Researcher: The target is a SPOR domain-containing protein from Actinomycetes.

Target sequence: MTDGSLIVESLKVGTHLKDLRIEAREIYRFRPQNVGAGQPDVWTVIEFSVAAARAAEVAEAISGALDQPGWYADLRSADETFVVFPGRVLRYARGDRAARAEARAVGWTFGVPEHQLDWSE

Starting binder: GVRLVERDGRLHVTKEELERQFAGVKTFEQARRAIKRFARLVREEMRRLGRSNLEEFLILVRIGYAFALDYLFETEEDKERFRAWFREHLKELQ

Co-folded model of the target and the binder:
């Protein structure tokens, strides 16, 4: 199983993500601290699970739907991390410090505030 | 020098190379010196490879920054000093 986090407000207006076949494990809303330019002050988060065989397909679907600037999503299994930016998915073995550093650097080019680039391994 | 590898048209730095370039870094002053040296070596290697794209350079430098920031500091104080210093001095590394 692969777990993922999606901020609903990170999706482009008009987005229709159909037939993802994800299991929503938790849905919550909160007021984040220190939002970036263009980010709303209330976020709705879906924490979900998906079959490992479908994780790459789900990551690609999200990458096509993410708004700009400043948004990303991440998916993770015991073995792999997916970091999803608009039009781009970085996939690496969990614990790969160089790959994580690269994903953080790429996130800056998409305008993600540094403090938000805080996903686990 | 620094070893850069190409994958899918993009330059990368391996984990082993980052570990070599930042060996022994534990404090703010060590990290400051290491990232300045790293940036110079990245620029020199990119020049040898015929690469001059500023955005590619900045991504590579930020890879070194993130690696050092996330994994190397013994204290949160030195980590925060490095973060603040890098934010103010990134343009000087160009």
């Amino acid at each position: 199983m692969t777990d993922g986090s999606l901020i609903v407000e990170s999706l482009k207006v008009g987005t229709h993500l159909k037939d993802l076949r994800i299991e929503a494990r938790e849905i919550y809303r909160f007021r984040p601290q220190n939002v970036g330019a263009g980010q709303p002050d209330v976020w709705t988060v879906i924490e979900f699970s998906v079959a490992a065989a479908r994780a790459a397909e789900v990551a690609e679907a999200i990458s096509g739907a993410l708004d700009q600037p400043g948004w990303y999503a991440d998916l993770r299994s015991a073995d792999e991390t997916f970091v999803v930016f608009p039009g781009r998915v970085l996939r690496y073995a969990r614990g790969d410090r160089a790959a994580r550093a690269e994903a953080r650097a790429v996130g800056w080019t998409f305008g993600v505030p540094e403090h938000q680039l805080d996903w686990s391994e | 020098g620094v070893r850069l590898v190409e994958r899918d048209g993009r330059l990368h730095v391996t984990k082993e190379e980052l570990e070599r370039q930042f060996a022994g870094v534990k404090t703010f002053e060590q990290a400051r010196r290491a990232i300045k040296r790293f940036a110079r070596l990245v620029r020199e290697e990119m020049r040898r490879l015929g690469r001059s794209n500023l955005e590619e350079f900045l991504i590579l430098v930020r890879i070194g920054y993130a690696f050092a920031l996330d994994y190397l500091f013994e204290t949160e104080e030195d980590k925060e000093r490095f973060r603040a210093w890098f934010r103010e001095h990134l343009k000087e590394l160009q």

Modeller: All structures and binding effects here are predictions, untested by experiment.

Researcher: What does Ala66→Asn do? This alanine, in the binder's third helix, rests against target Ala101.

Modeller: The modelled interaction gets much weaker. Asn66 finds no lasting partner, the binder shifts, and its Arg83 loses target Glu114. A larger, polar side chain probably fits poorly here.

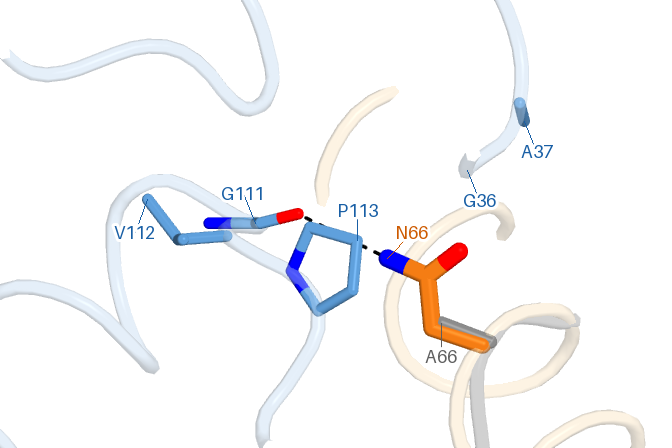
Ala66→Asn, with the old binder overlaid on the new pose near target Gly111, Val112 and Pro113 (old side chain gray, new orange, target residues blue). Each close-up shows one of several predicted models, with close polar atoms joined by dashes; the discussion ignores those that don't recur across predictions.

Researcher: And Ile63→Thr, where the same helix meets target Ala101 and Glu102?

Modeller: Predicted binding strengthens, and this becomes the parent sequence. Thr63 keeps both contacts, while binder Ile59 gains target Val106. A smaller, more polar residue may sit more comfortably beside the glutamate.

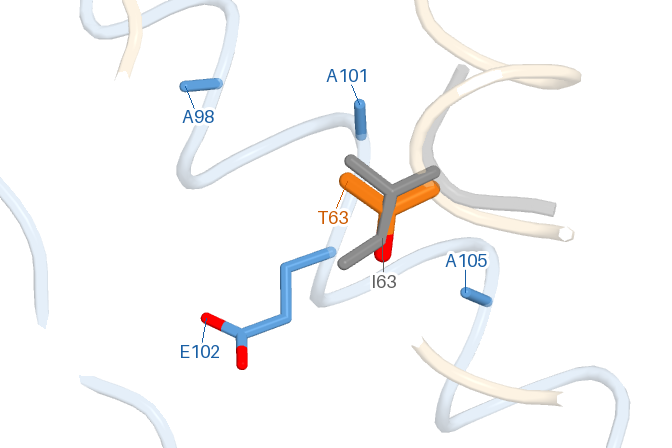
Ile63→Thr beside target Ala98, Ala101, Glu102 and Ala105.

Researcher: Neighbouring Arg62 lies against target Ala105 and Trp108. What about Arg62→Ile?

Modeller: The modelled interaction is about the same, so the parent sequence stays. Isoleucine keeps both contacts, suggesting that arginine's hydrocarbon portion is what matters. Binder Leu90 reaches Trp108, and binder Arg87 replaces Arg83 in the salt bridge to target Glu114.

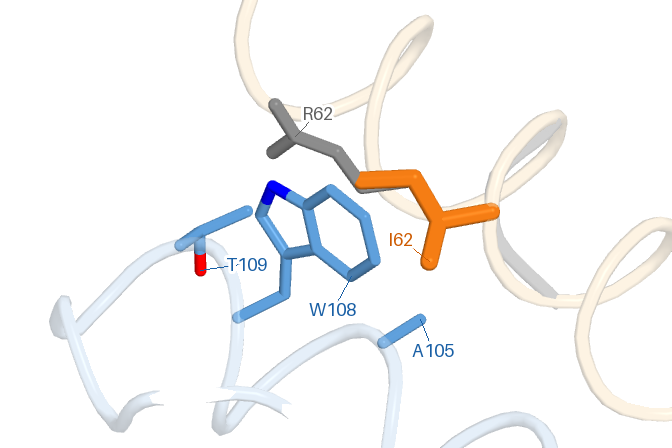
Arg62→Ile beside target Ala105, Trp108 and Thr109.

Researcher: What if Ile59→Thr comes with Tyr71→Glu? On the third helix, Ile59 touches target Val106 and Thr109, and Tyr71 touches target Arg97.

Modeller: That mutant's predicted interaction is far weaker. Thr59 only grazes the target, while Glu71 forms a salt bridge with Arg97. Either substitution could cost nonpolar packing, and this pair alone cannot separate them.

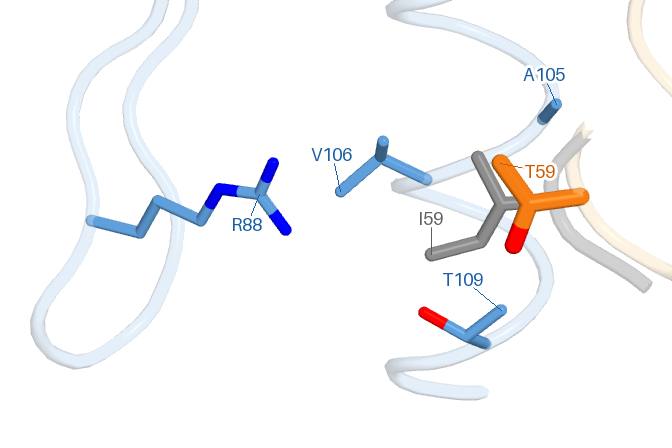
Ile59→Thr near target Ala105, Val106 and Thr109.

Researcher: How does Ala66→Ile fare, opposite target Ala101?

Modeller: Modelled binding weakens. Ile66 adds contacts with target Arg104 and Ala105, but binder Tyr65 loses its hold on target Glu114. As with asparagine, extra bulk seems to disturb how the helix sits.

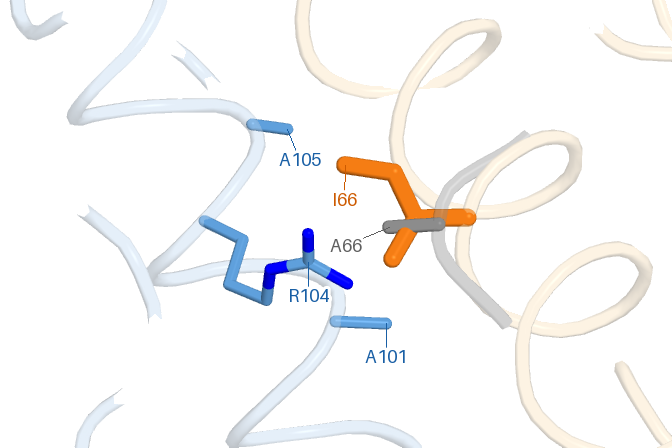
Ala66→Ile beside target Ala101, Arg104 and Ala105.

Researcher: Take Asp70→Pro with Arg87→Leu. Asp70 forms salt bridges with target Arg100 and Arg104, while Arg87, in the fourth helix, has no stable partner.

Modeller: The computed interaction is much weaker, and the binder cannot be placed reliably. Proline removes the charge and probably distorts the third helix, though its effect is not isolated.

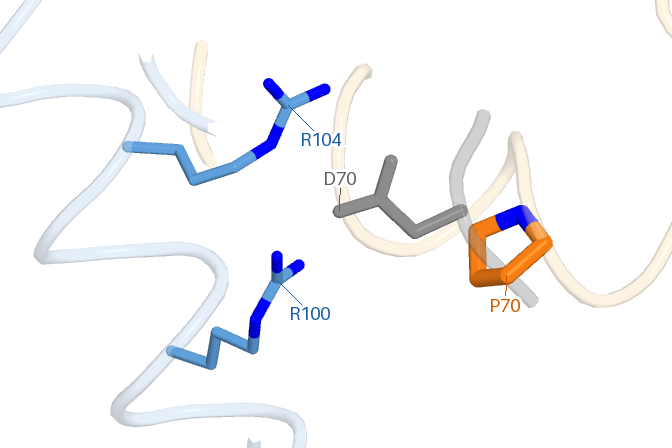
Asp70→Pro, overlaid on the parent's pose near target Arg100 and Arg104.

Researcher: What about Tyr71→Glu alone, replacing the ring against target Arg97?

Modeller: This is enough to weaken predicted binding greatly. Glu71 forms a salt bridge with Arg97, but binder Phe67 loses that arginine and binder Tyr65 loses target Trp108. Arginine's flat guanidinium group packs well against aromatic rings, and an added charge pair apparently cannot compensate.

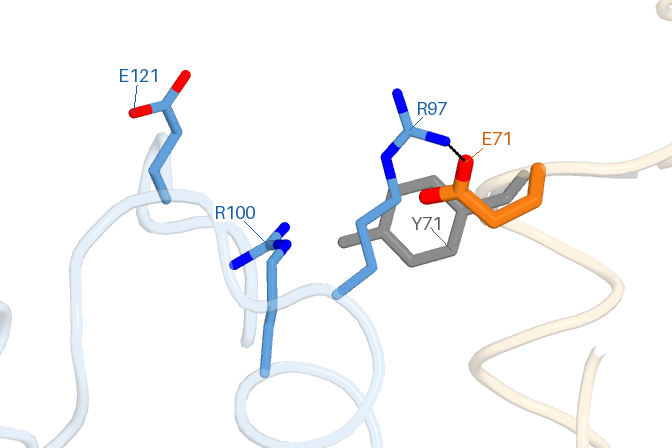
Tyr71→Glu near target Arg97, Arg100 and Glu121.

Researcher: Suppose Arg10→Lys accompanies Arg62→Ile. Arg10, on the second strand, touches target Arg88, and Arg62 touches target Ala105 and Trp108.

Modeller: The modelled strength hardly changes. Lys10 still puts a positive charge beside Arg88, and Ile62 keeps both partners, so the chemistry seems largely preserved.

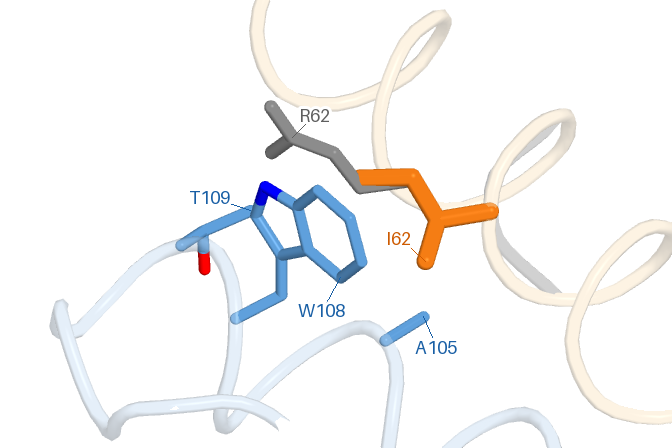
Arg62→Ile against target Ala105, Trp108 and Thr109.

Researcher: And Arg10→Leu with Asp70→Glu? Arg10 faces target Arg88, and Asp70 pairs with target Arg100 and Arg104.

Modeller: Predicted binding stays level. Leu10 only brushes Arg88, and Glu70 retains both salt bridges. Either acid appears to serve, and removing the like-charge pairing brings no evident benefit in this combination.

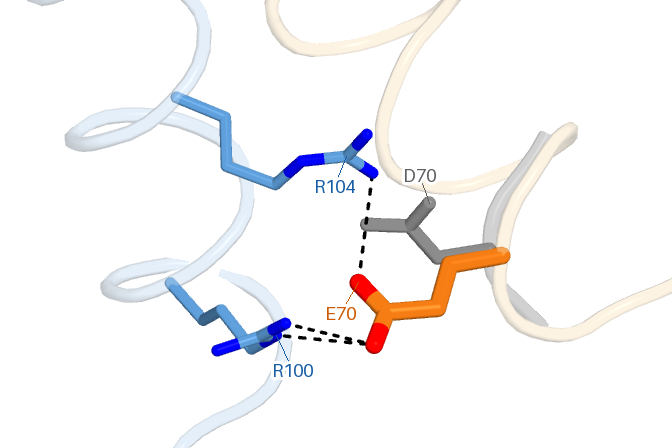
Asp70→Glu beside target Arg100 and Arg104.

Researcher: What happens with Thr14→Tyr and Tyr71→Thr? Thr14, in a loop, skims target Ala98, while Tyr71 leans on target Arg97.

Modeller: The interaction gets far weaker in the model. Tyr14 remains peripheral, Thr71 still touches Arg97, and binder Ile59 loses target Val106. Losing the ring at 71 is the likelier cause, though both substitutions could contribute.

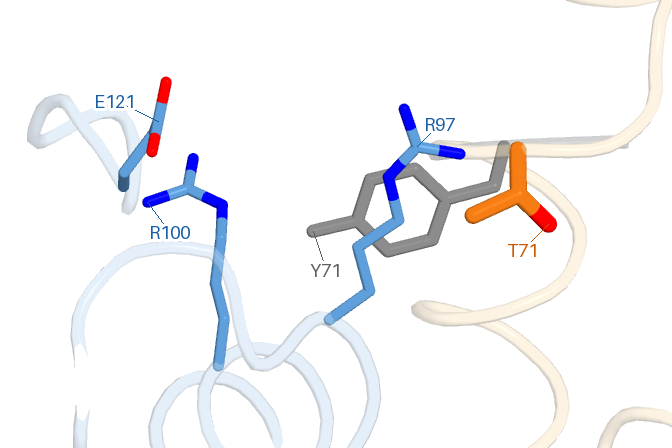
Tyr71→Thr near target Arg97, Arg100 and Glu121.

Researcher: In the fourth helix, Arg83 forms a salt bridge with target Glu114, and Phe86 contacts target Trp108. What do Arg83→His and Phe86→Gln do together?

Modeller: They weaken the modelled interaction. His83 offers Glu114 a hydrogen bond instead, and Gln86 has no steady partner. Binder Tyr65 also loses Trp108 and its hydrogen bond to Glu114. Lost charge pairing, lost aromatic packing or both may be responsible.

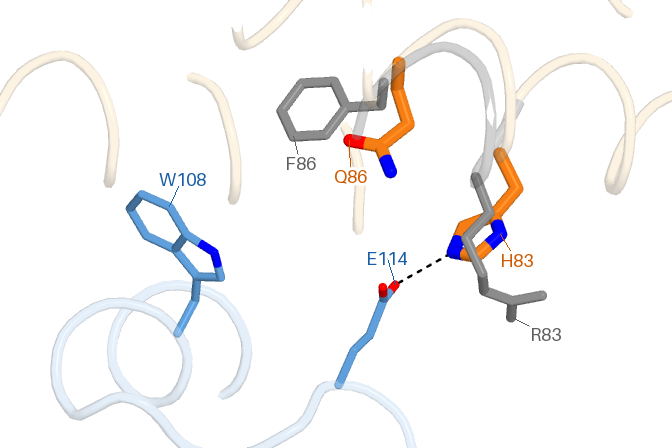
Arg83→His and Phe86→Gln near target Trp108 and Glu114.

Researcher: How about Arg62→Glu, against target Ala105 and Trp108?

Modeller: Predicted binding is much weaker, with no dependable arrangement of the complex. Since isoleucine is tolerated, the problem is probably a carboxylate on a nonpolar patch rather than the missing positive charge.

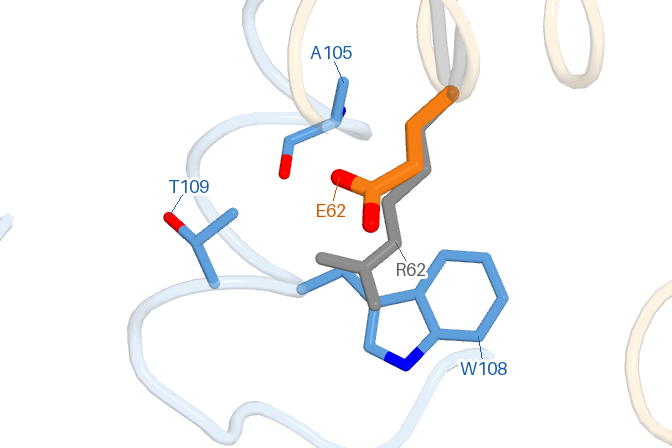
Arg62→Glu, overlaid on the parent's pose near target Ala105, Trp108 and Thr109.

Researcher: Consider Ile59→Thr with Asp70→Glu. Ile59 meets target Val106 and Thr109, and Asp70 meets target Arg100 and Arg104.

Modeller: The computed interaction is essentially unchanged. Thr59 makes only glancing contact, and Glu70 keeps both bridges despite approaching target Glu121. Position 59 seems tolerant, which fits Tyr71→Glu driving the loss in the earlier Ile59→Thr mutant.

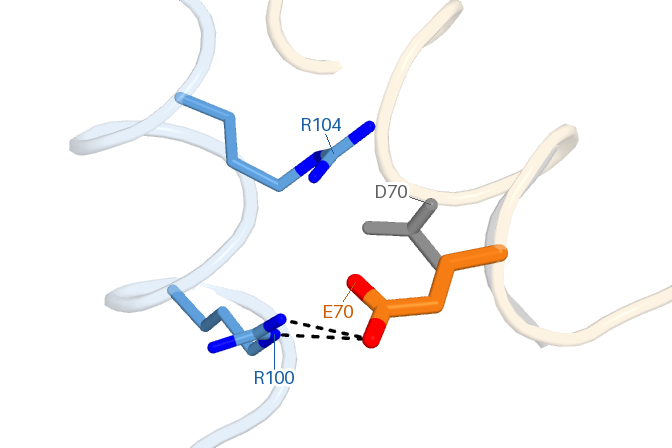
Asp70→Glu facing target Arg100 and Arg104.

Researcher: And Tyr71→Gln, at the contact with target Arg97?

Modeller: Modelled binding gets weaker. Gln71 touches Arg97 and hydrogen-bonds to it, while binder Tyr65 loses target Trp108. Glutamate, threonine and glutamine all fall short, suggesting that this site favors tyrosine's broad ring.

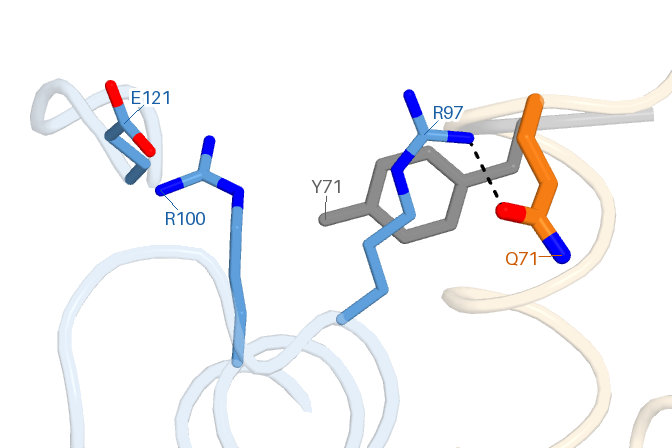
Tyr71→Gln near target Arg97, Arg100 and Glu121.

Researcher: What about Lys15→Gln with Arg62→Ile? Lys15, in the first helix, scarcely reaches target Ala98, while Arg62 rests on target Ala105 and Trp108.

Modeller: The modelled interaction gets stronger, and both substitutions join Thr63 in the parent sequence. Gln15 lies against target Arg97 and hydrogen-bonds to its backbone. Ile62 keeps both contacts, and binder Ala66, Arg87 and Leu90 gain target Arg104, Glu114 and Trp108, respectively. Arg62→Ile alone is neutral, so Gln15 probably matters, either by itself or together with Ile62.

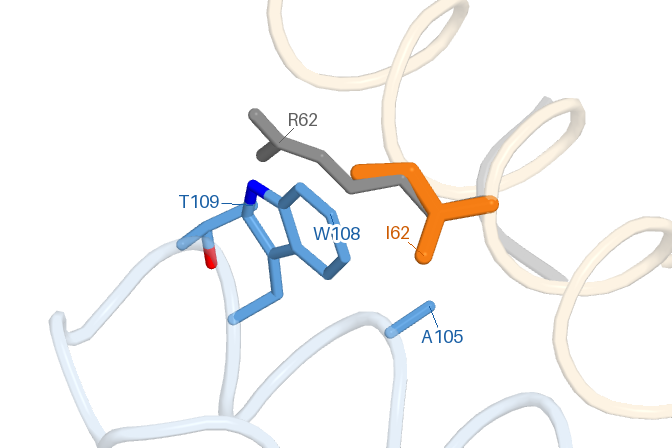
Arg62→Ile alongside target Ala105, Trp108 and Thr109.

Researcher: From that parent sequence, what does Arg10→Ala do beside target Arg88?

Modeller: It leaves predicted binding about the same and is not kept. Ala10 makes no lasting contact, so the packing and repulsion at Arg88 may be minor or may cancel.

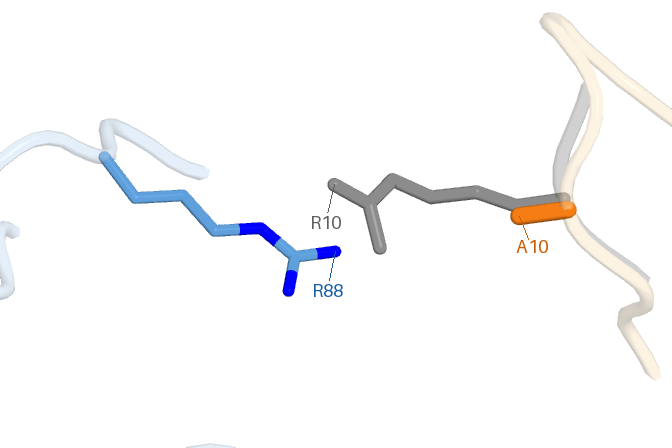
Arg10→Ala near target Arg88.

Researcher: And Glu55→Ile with Tyr65→Ser, both in the third helix? Glu55 grazes target Thr109, while Tyr65 contacts target Trp108 and hydrogen-bonds to target Glu114.

Modeller: The computed interaction weakens sharply, and the binder's placement becomes uncertain. Serine is probably too short to span tyrosine's two partners, although Glu55→Ile may contribute.

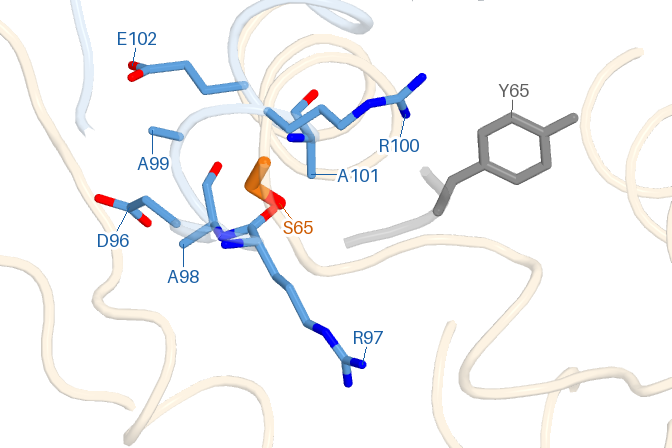
Tyr65→Ser, overlaid on the parent's pose, with target residues Asp96 through Glu102.

Researcher: What follows from Gln15→Glu with Leu69→Lys? Gln15 holds the backbone of target Arg97, and Leu69, in the third helix, lightly touches target Arg104 and Glu114.

Modeller: Modelled binding holds steady, and the parent sequence stays. Glu15 keeps the hydrogen bond, and both it and binder Glu19 form salt bridges with Arg97. Lys69 pairs with Glu114 as binder Arg83 loses that bridge. Repulsion may offset the gains, since Glu15 lies near target Asp96 and Lys69 near Arg104.

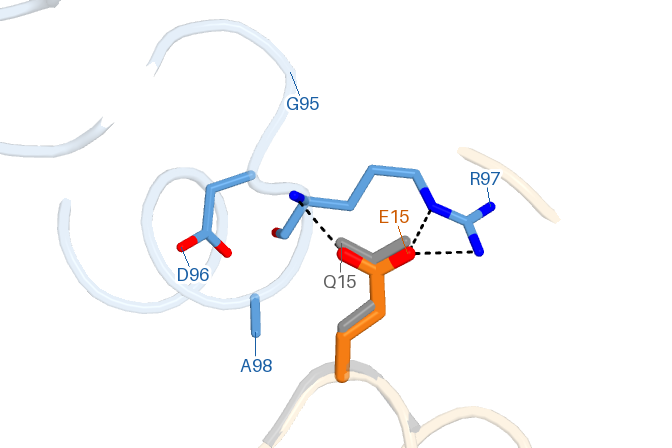
Gln15→Glu beside target Gly95, Asp96, Arg97 and Ala98.

Researcher: How about Tyr65→Leu with Arg87→Ala? Both old residues engage target Glu114, and Tyr65 also touches target Trp108.

Modeller: The predicted interaction is weaker. Leu65 retains Trp108, but neither new residue holds Glu114. Those lost polar contacts are the likely cost, with each substitution's share unknown.

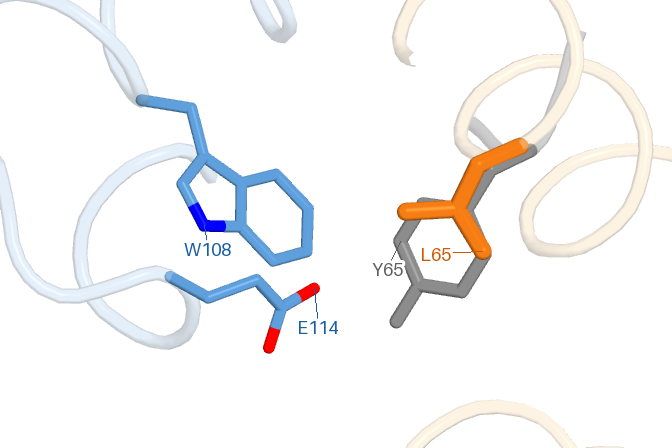
Tyr65→Leu near target Trp108 and Glu114.

Researcher: Which design ranks highest overall?

Modeller: The one carrying Lys15→Gln, Arg62→Ile and Ile63→Thr, whose modelled interaction is far stronger than the starting binder's.

Its sequence: GVRLVERDGRLHVTQEELERQFAGVKTFEQARRAIKRFARLVREEMRRLGRSNLEEFLILVITGYAFALDYLFETEEDKERFRAWFREHLKELQ

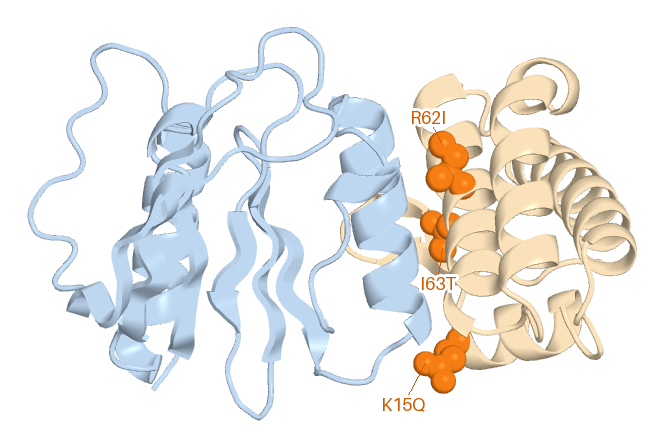
The whole final complex, with the target pale blue, the binder pale orange and side chains that differ from the start as orange spheres.

Researcher: What does this target want from a binder?

Modeller: The predictions favor a binder helix lying closely along the target helix from Arg97 to Thr109. On the binder, that means hydrocarbon at 62, threonine over isoleucine at 63 and a small alanine at 66. An acid at 70 suits target Arg100 and Arg104, while tyrosine at 71, probably helped by glutamine at 15, suits target Arg97. Binder Tyr65, Phe86 and Leu90 cover target Trp108, and binder Tyr65, Arg83 and Arg87 supply polar partners for target Glu114.

Binder positions 10 and 59 appear more forgiving. The predictions disfavor bulk at 66, glutamate at 62, polar replacements for the ring at 71 and, judging from paired substitutions, proline at 70 or stripping contacts from target Trp108 and Glu114.